The binder covers a patch of a DUF5615 domain-containing protein from a Candidatus Lokiarchaeota archaeon, where a helix lies beside a loop and the strand that follows it. This surface offers hydrophobic side chains, exposed backbone and several positive charges.

Target sequence: MDFKLIADENIPNSVIKQLRGKGYKIVSIREMKRGIDDEEIIKLSNKKQKAIITMDKDFGYLTYYQKMNPYGIILLRINPQSPDIIYSTIMHVLNLIKSQNIDLKNRFIVTDGKTLRIRKY

Starting nanobody (VHH) sequence: DVQLVESGGGLVQAGGSLRVSCAASGRTFSLREMGWFRQAPGKEREFVAAINLDSGSTYYADSVKGRFTISRDSAKNTVYLQMNSLKPEDTAVYYCAASHFILGEDHDNSLGYYYWGQGTQVTVSS

Predicted structure:
């Protein structure tokens, strides 16, 4: 099943290409010609019913303090941020979502590549 | 990839003991947490116990704390659930589960476990 995803600007182009090569339908914020702010990304997420993949911890802030909830969030807190590690971590998360039939709507998933937390909001 | 096989289930009288085992095979190096869930007929699957394979930290559901012990072998390929003072309400299919991730406070969330065994029946007669 194809996941509906938006990749924030901090996701490398090579990772987006690899994910698309696996059949994932990804909207890349980096490929947009104008930068859009986090509020606009959240609105796009809800309008398109696409979860956001990001390495920006500020999405946690927007969800918690400003009550601006996107459709869903996968937050990657990876160090070092090599494309290979980012890709393998995303694939582990997506495989988990598929195998466990997790609905990404109103889900906040956080991982550093080693730990993982799943929250409902 | 990873396969999990449970064994050691059976019929036991209330107050008795039983040990179930879960053998992991395949690419097990990437596993970081393993646990046990159970499902009684007509009920939802529920958390029993988990162990962090790196640190050895253990977690238990309140309903089994003090009666059940989760452990692992030194090679981190097999986990055990020692079940003492068994009650009829412990009757269930016991499933082994494993994750690529350390789940921390989410250790009881079945959604965090990618790999699952086929289960072993434990029946506690009154």
């Amino acid at each position: 099943m194809d996941f509906k995803l938006i990749a924030d600007e901090n996701i490398p182009n090579s990772v987006i290409k690899q994910l698309r090569g696996k059949g994932y339908k990804i909207v890349s914020i980096r490929e947009m010609k104008r930068g859009i702010d986090d509020e606009e990304i959240i609105k796009l997420s809800n309008k398109k019913q696409k979860a956001i993949i990001t390495m920006d911890k500020d999405f946690g802030y927007l969800t918690y303090y400003q009550k601006m909830n996107p459709y869903g969030i996968i937050l990657l807190r990876i160090n070092p941020q090599s494309p290979d590690i980012i890709y393998s971590t995303i694939m582990h998360v997506l495989n988990l979502i598929k195998s466990q039939n997790i609905d990404l709507k109103n889900r906040f998933i956080v991982t550093d590549g080693k730990t993982l937390r799943i929250r409902k909001y | 990839d990873v396969q999990l096989v449970e064994s050691g289930g059976g019929l036991v009288q209330a107050g008795g003991s039983l040990r179930v085992s879960c053998a992991a095979s395949g690419r097990t190096f990437s596993l970081r947490e393993m646990g046990w869930f159970r499902q009684a007929p007509g009920k939802e699957r529920e958390f029993v116990a988990a162990i962090n394979l790196d640190s050895g930290s253990t977690y238990y559901a309140d309903s089994v704390k003090g009666r059940f012990t989760i452990s692992r072998d030194s090679a981190k390929n097999t986990v055990y659930l020692q079940m003492n003072s068994l009650k009829p309400e412990d009757t269930a299919v016991y499933y082994c589960a494993a994750s690529h991730f350390i789940l921390g406070e989410d250790h009881d969330n079945s959604l965090g476990y990618y790999y699952w065994g086929q289960g072993t029946q434990v029946t506690v007669s009154s």

Residues are numbered sequentially along each chain, without an antibody numbering scheme. All structures and binding effects here are computed, and none is measured.

At the start, CDR3 makes most of the interface. Binder F101 sits between the target's helix and strand, binder I102 pairs backbone to backbone with target K114 and L116, and binder E105 and D106 form salt bridges with target arginines. Each mutant is made from, and compared with, the best design so far, called the incumbent. Substitutions are always in the binder.

## Mutant 1: H100P+G104S+E105D

The CDR3 combination H100P+G104S+E105D is computed to be unfavorable. In the incumbent, H100 rests on target H92, G104 has no lasting contact, and E105 forms salt bridges with target R117 and R119. A shorter aspartate might reach these arginines less well, but the mutant has no reliable pose to confirm it.

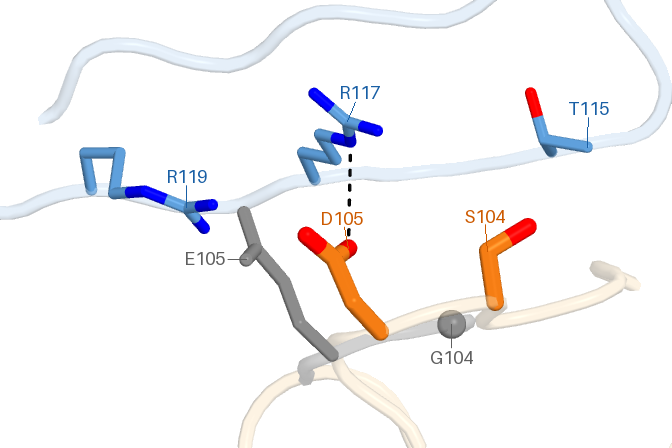
E105D and G104S near target T115, R117 and R119, with old side chains in gray, new ones in orange and target residues in blue. The close-ups each come from a single predicted structure, whose polar contacts are dashed; the description keeps to bonds found in a majority of the models.

## Mutant 2: R32N+F101Y+Y114W

With R32N+F101Y+Y114W, the nanobody is expected to be a much weaker binder. R32 in CDR1 originally lies against target K114, F101 against target H92, G113, T115 and L116, and Y114 against target N95, L96 and S99. Enlarging both aromatics may crowd the interface, although the mutant's placement is uncertain.

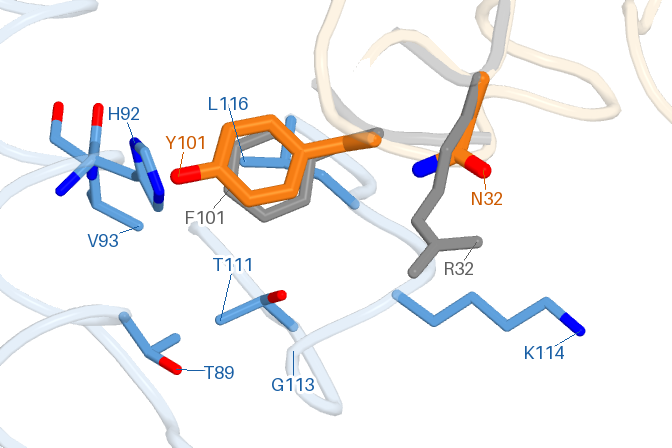
F101Y and R32N, overlaid on the incumbent's pose, near target H92, V93, K114 and L116.

## Mutant 3: R32K+Y113I+Y114F

R32K+Y113I+Y114F is computed to be unfavorable. It keeps a positive charge beside target K114, removes the hydroxyl of binder Y114, and puts a branched side chain at position 113, whose backbone hydrogen-bonds to target Q100 in the incumbent. No dependable pose emerges, so the cause stays open.

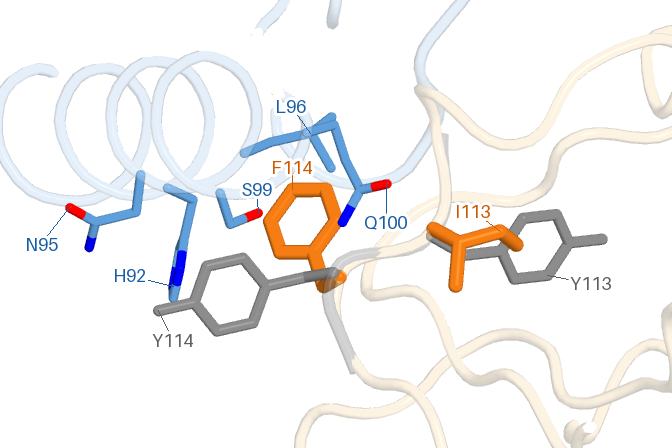
Y114F and Y113I, overlaid on the incumbent's pose, near target N95, L96, S99 and Q100.

## Mutant 4: D106N+L111N+Y114F

D106N+L111N+Y114F is computed to be strongly unfavorable, and the starting design remains the incumbent. There, D106 forms a salt bridge with target R119 and L111 touches target I102. The asparagines remove a charge from one site and a hydrophobic side chain from the other. Without a trustworthy pose, these effects cannot be separated from that of Y114F.

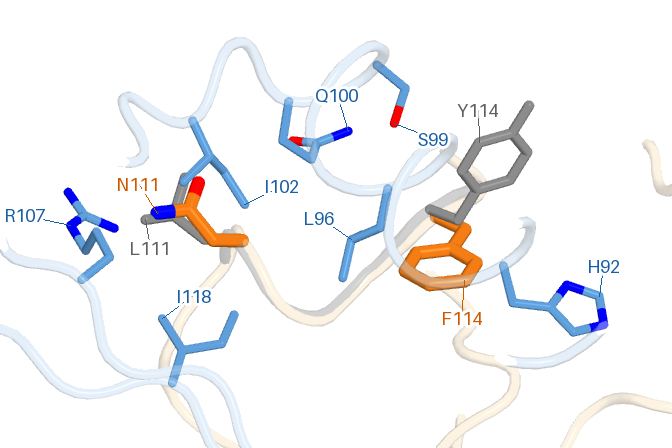
Y114F and L111N, overlaid on the incumbent's pose, near target L96, S99, Q100 and I102.

## Mutant 5: D106Q+N109Y+L111K

The mutant carrying D106Q+N109Y+L111K is expected to be a much stronger binder and becomes the incumbent. Q106 gives up the salt bridge to target R119, but keeps the contact with target R117 and the hydrogen bond to the backbone of target I118, and now also packs against that isoleucine. Y109 rests on target I118, which the asparagine only grazed. K111 retains the contact with target I102 and adds target Q100.

Broader packing plausibly outweighs the lost charge pair: an aromatic ring suits an isoleucine, and lysine's long carbon chain can stand in for leucine. No single substitution can be given the credit.

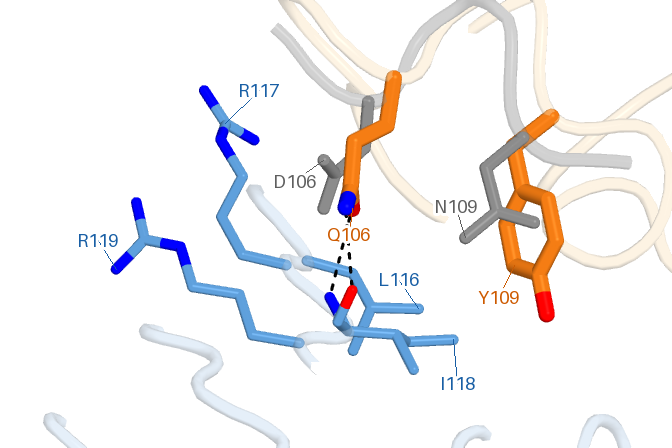
D106Q and N109Y beside target L116, R117, I118 and R119.

## Mutant 6: G104S+G112L+Y114A

Adding G104S+G112L+Y114A is computed to be unfavorable. S104 finds no stable partner, L112 reaches target I118, and A114 touches target L96 and makes a backbone hydrogen bond to target S99. Binder R32 and Q106 gain hydrogen bonds, but binder I102 loses its backbone bond to target L116 and its contact with target T115. Replacing two flexible glycines may distort CDR3 enough to loosen that pairing.

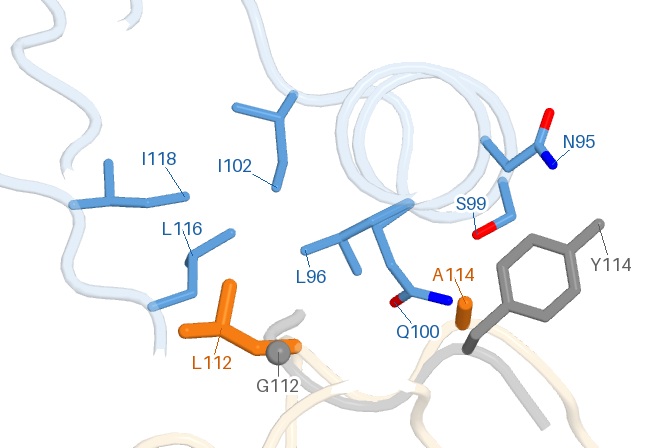
Y114A and G112L near target L96, S99 and I118.

## Mutant 7: H100P+Y114A

H100P+Y114A is computed to be favorable, and both substitutions are carried forward. P100 sits against target H92, as the histidine did. A114 gives up tyrosine's packing with target N95 and S99, keeps target L96, and hydrogen-bonds through its backbone to S99. Elsewhere, the charge of binder R32 is no longer close to that of target K114, and binder L103 loosens from target L116.

Proline may stiffen the loop while alanine lets it settle against the helix. Each also appears in an earlier unfavorable mutant, so the accompanying residues seem to matter.

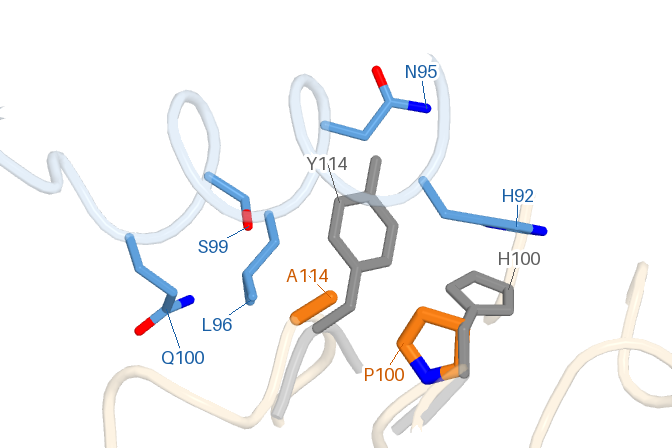
Y114A and H100P along target H92, N95, L96 and S99.

## Mutant 8: E105S+Y109D

After E105S+Y109D, the design is expected to be a weaker binder. E105 by now only brushes target R117, and serine does the same. The clearer change is that D109 loses the ring's contact with target I118, while binder K111 stops packing against target Q100. A short, charged side chain is probably a poor partner for isoleucine.

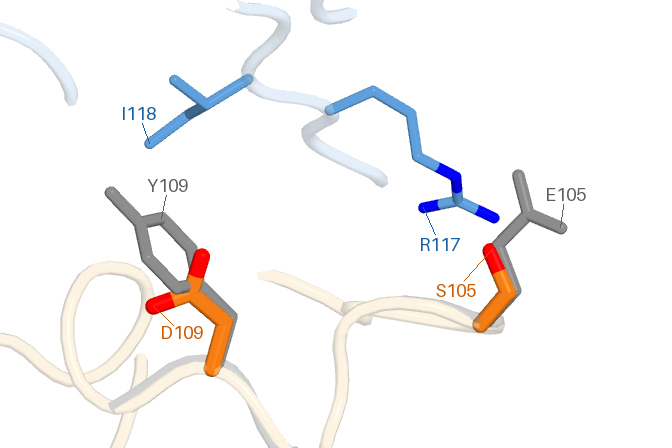
E105S and Y109D near target R117 and I118.

## Mutant 9: R32D+P100T+Y109F

R32D+P100T+Y109F is computed to be highly unfavorable. The replaced residues contact target K114, H92 and I118, respectively. Aspartate could in principle pair with the lysine and phenylalanine keeps a ring, while threonine removes proline's backbone restraint. The mutant cannot be placed reliably, so contacts do not explain the loss.

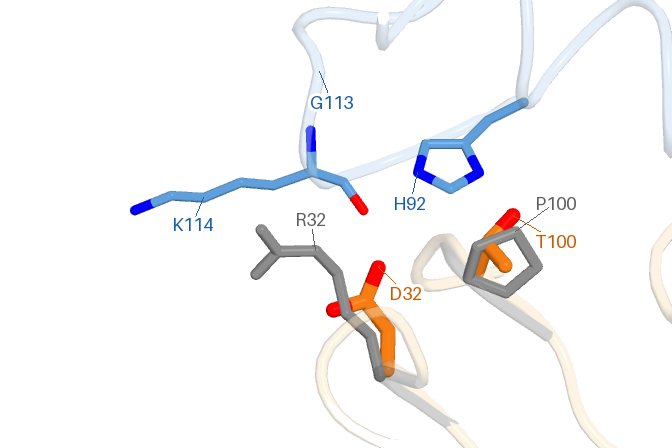
R32D and P100T, overlaid on the incumbent's pose, near target H92, G113 and K114.

## Mutant 10: S30R+E105F

S30R+E105F is expected to make a far weaker binder. Position 30 in CDR1 only skims target H92 with either side chain, and F105 loses glutamate's faint contact with target R117. These small changes do not account for the drop. Adding a positive charge and removing a negative one near a basic surface is one possible cause.

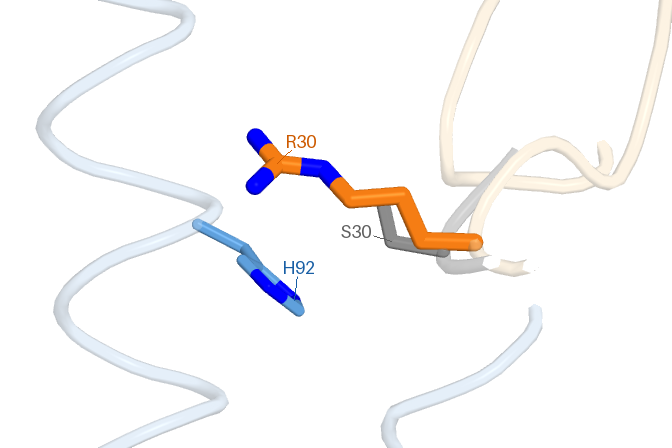
S30R beside target H92.

## Mutant 11: R32K+F101M+Y113T

Together, R32K+F101M+Y113T are computed to be strongly unfavorable. The incumbent's F101 nestles among target H92, V93, G113, T115 and L116, a space that flexible methionine may fill less well than a flat ring. This is tentative, since the pose is unresolved and the residues facing target K114 and Q100 change too.

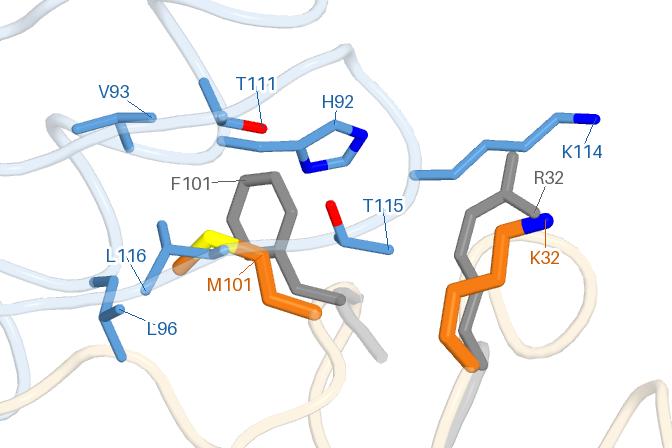
F101M and R32K, overlaid on the incumbent's pose, near target H92, V93, K114 and L116.

## Mutant 12: F101Y+I102S

The F101Y+I102S mutant is expected to be a weaker binder. Y101 hydrogen-bonds to the backbone of target V93 and reaches target L96, but neither it nor binder P100 packs against target H92 any longer. S102 keeps the backbone pairing and adds a bond to target R117, while losing isoleucine's contact with target T115. The new hydrogen bonds apparently do not repay the lost packing.

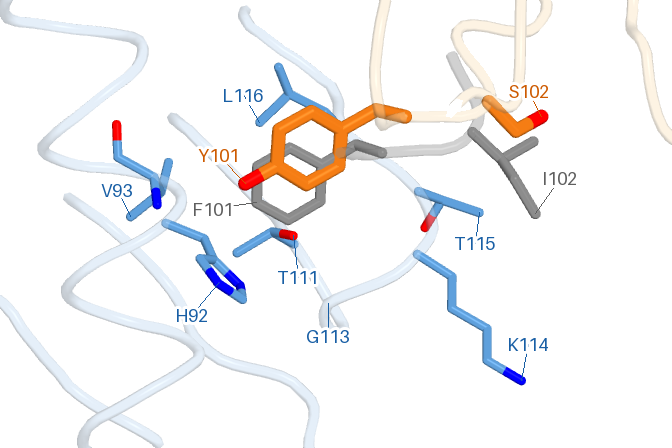
F101Y and I102S among target H92, V93, K114, T115 and L116.

## Mutant 13: S30Y+P100T+Q106Y

S30Y+P100T+Q106Y is computed to be very unfavorable. In the incumbent, S30 and P100 lie near target H92, and Q106 hydrogen-bonds to the backbone of target I118. A bulky tyrosine may not reproduce that bond, and threonine may relax the loop, but there is no secure pose to test either idea.

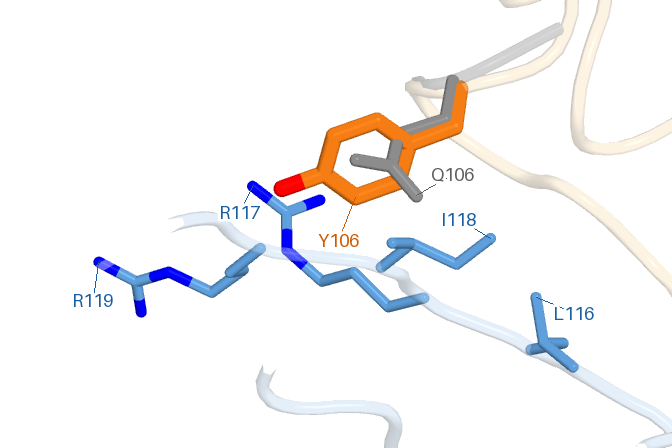
Q106Y, overlaid on the incumbent's pose, beside target R117, I118 and R119.

## Mutant 14: F101L+L103M+G112Y

With F101L+L103M+G112Y, a much weaker binder is expected. L103 and G112 make only glancing contacts in the incumbent, with target L116 and L96 respectively. Leucine may underfill the site of binder F101, and tyrosine may not fit where glycine sat, though the mutant's binding geometry is uncertain.

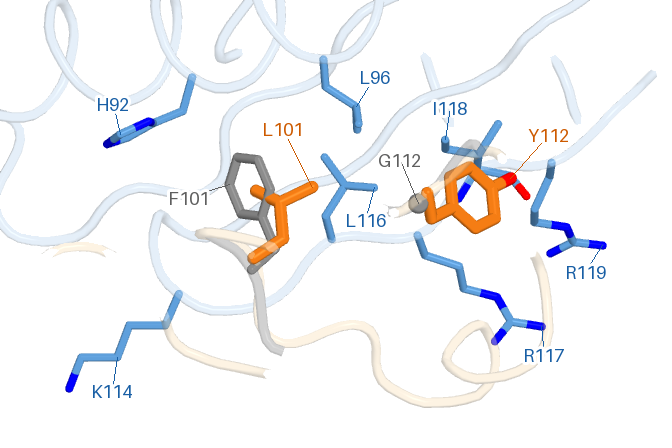
F101L and G112Y, overlaid on the incumbent's pose, near target H92, L96, L116 and I118.

## Mutant 15: Q106D+K111L

Q106D+K111L, which restores two starting residues, is computed to be unfavorable. D106 recovers the salt bridge with target R119 but stops packing against target R117. L111 still touches target Q100 and I102 but lacks lysine's hydrogen bond to the Q100 backbone. The like charges of binder R32 and target K114 also draw close again. This supports a contribution from the Q106 and K111 pair beyond that of binder Y109, without separating the two.

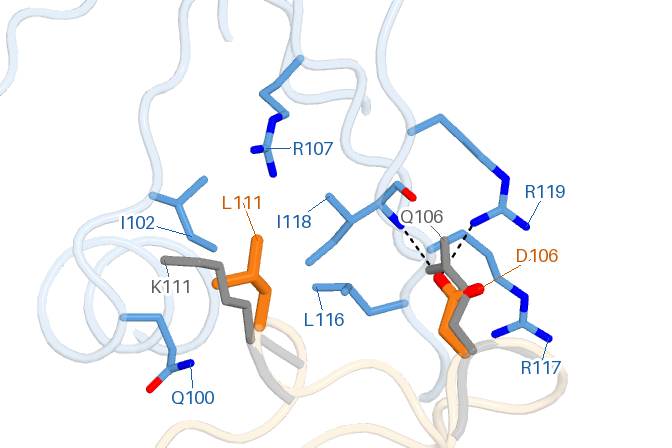
K111L and Q106D near target Q100, I102, R117 and R119.

## Mutant 16: R32W+S110F+Y113W

R32W+S110F+Y113W is computed to be strongly unfavorable. In the incumbent, R32 leans on target K114, S110 hardly reaches target Q100, and Y113 bonds to that glutamine through its backbone. These sites may offer no room to bury large rings, but the mutant has no credible pose to show it.

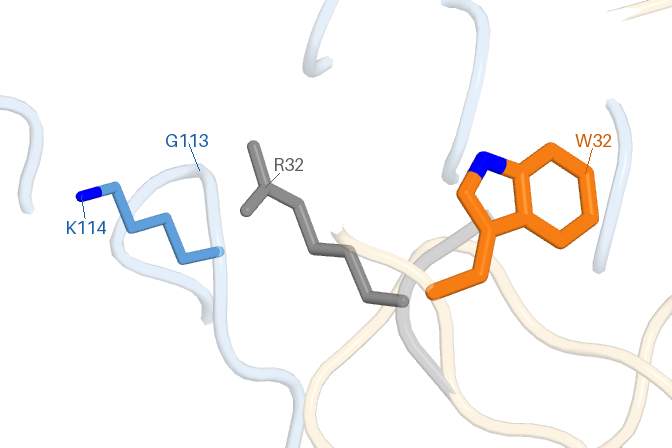
R32W, overlaid on the incumbent's pose, beside target G113 and K114.

## Mutant 17: I102V+K111D

I102V+K111D is expected to give a far weaker binder. V102 preserves the backbone bonds to target K114 and L116 and the contact with target T115. D111 still touches target I102 but loses both the packing and the hydrogen bond with target Q100. The contacts point to the shorter, oppositely charged residue at 111 as the likelier cause, although it is not tested alone.

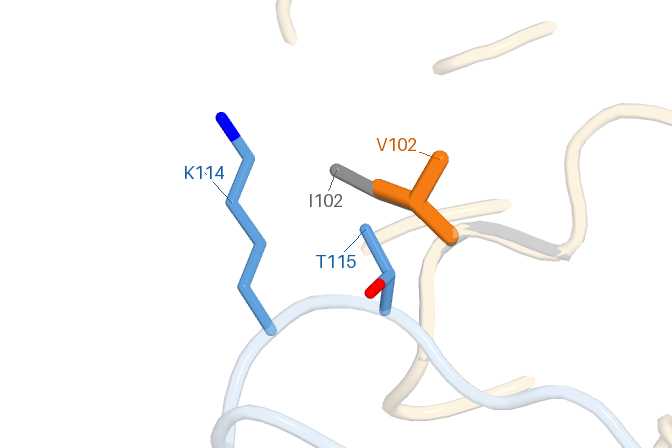
I102V beside target K114 and T115.

## What the target wants

The best design overall is mutant 7, which carries H100P+D106Q+N109Y+L111K+Y114A and is expected to be a much stronger binder than the start. Its interface is modelled with confidence.

Final sequence: DVQLVESGGGLVQAGGSLRVSCAASGRTFSLREMGWFRQAPGKEREFVAAINLDSGSTYYADSVKGRFTISRDSAKNTVYLQMNSLKPEDTAVYYCAASPFILGEQHDYSKGYAYWGQGTQVTVSS

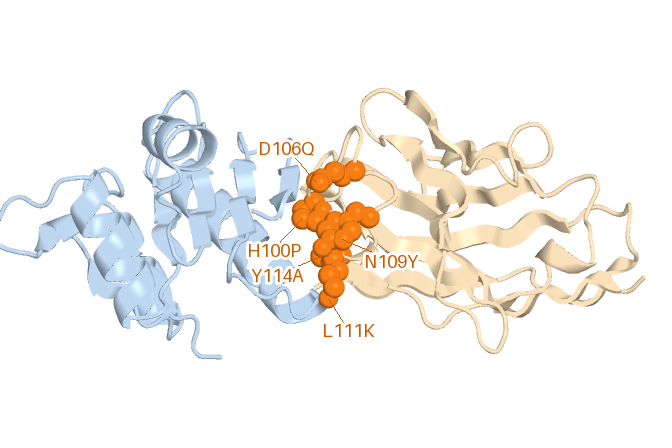
The whole final complex, with the target in pale blue, the binder in pale orange and side chains that differ from the start as orange spheres.

The predictions favor a CDR3 that spans helix and strand through packing and hydrogen bonds involving backbone. At its center, binder F101 places a plain aromatic ring among target H92, V93 and L116, and binder I102 pairs with the backbone of target K114 and L116. Every mutant altering either position is computed to be unfavorable, though always with other substitutions present.

Along the strand, the favored residues are a long, neutral hydrogen-bonding side chain at binder 106 and an aromatic at 109, both engaging target I118. Toward the helix, they are a lysine at binder 111 that reaches target Q100, and the compact pair of proline at 100 and alanine at 114, against target H92 and L96.

The predictions disfavor combinations that put aspartate at binder 109 or 111, replace the CDR3 glycines, or load peripheral positions with bulky side chains. Although the surface is basic, they also give no reason to restore the salt bridge to target R119 at the expense of neighboring packing and hydrogen bonds.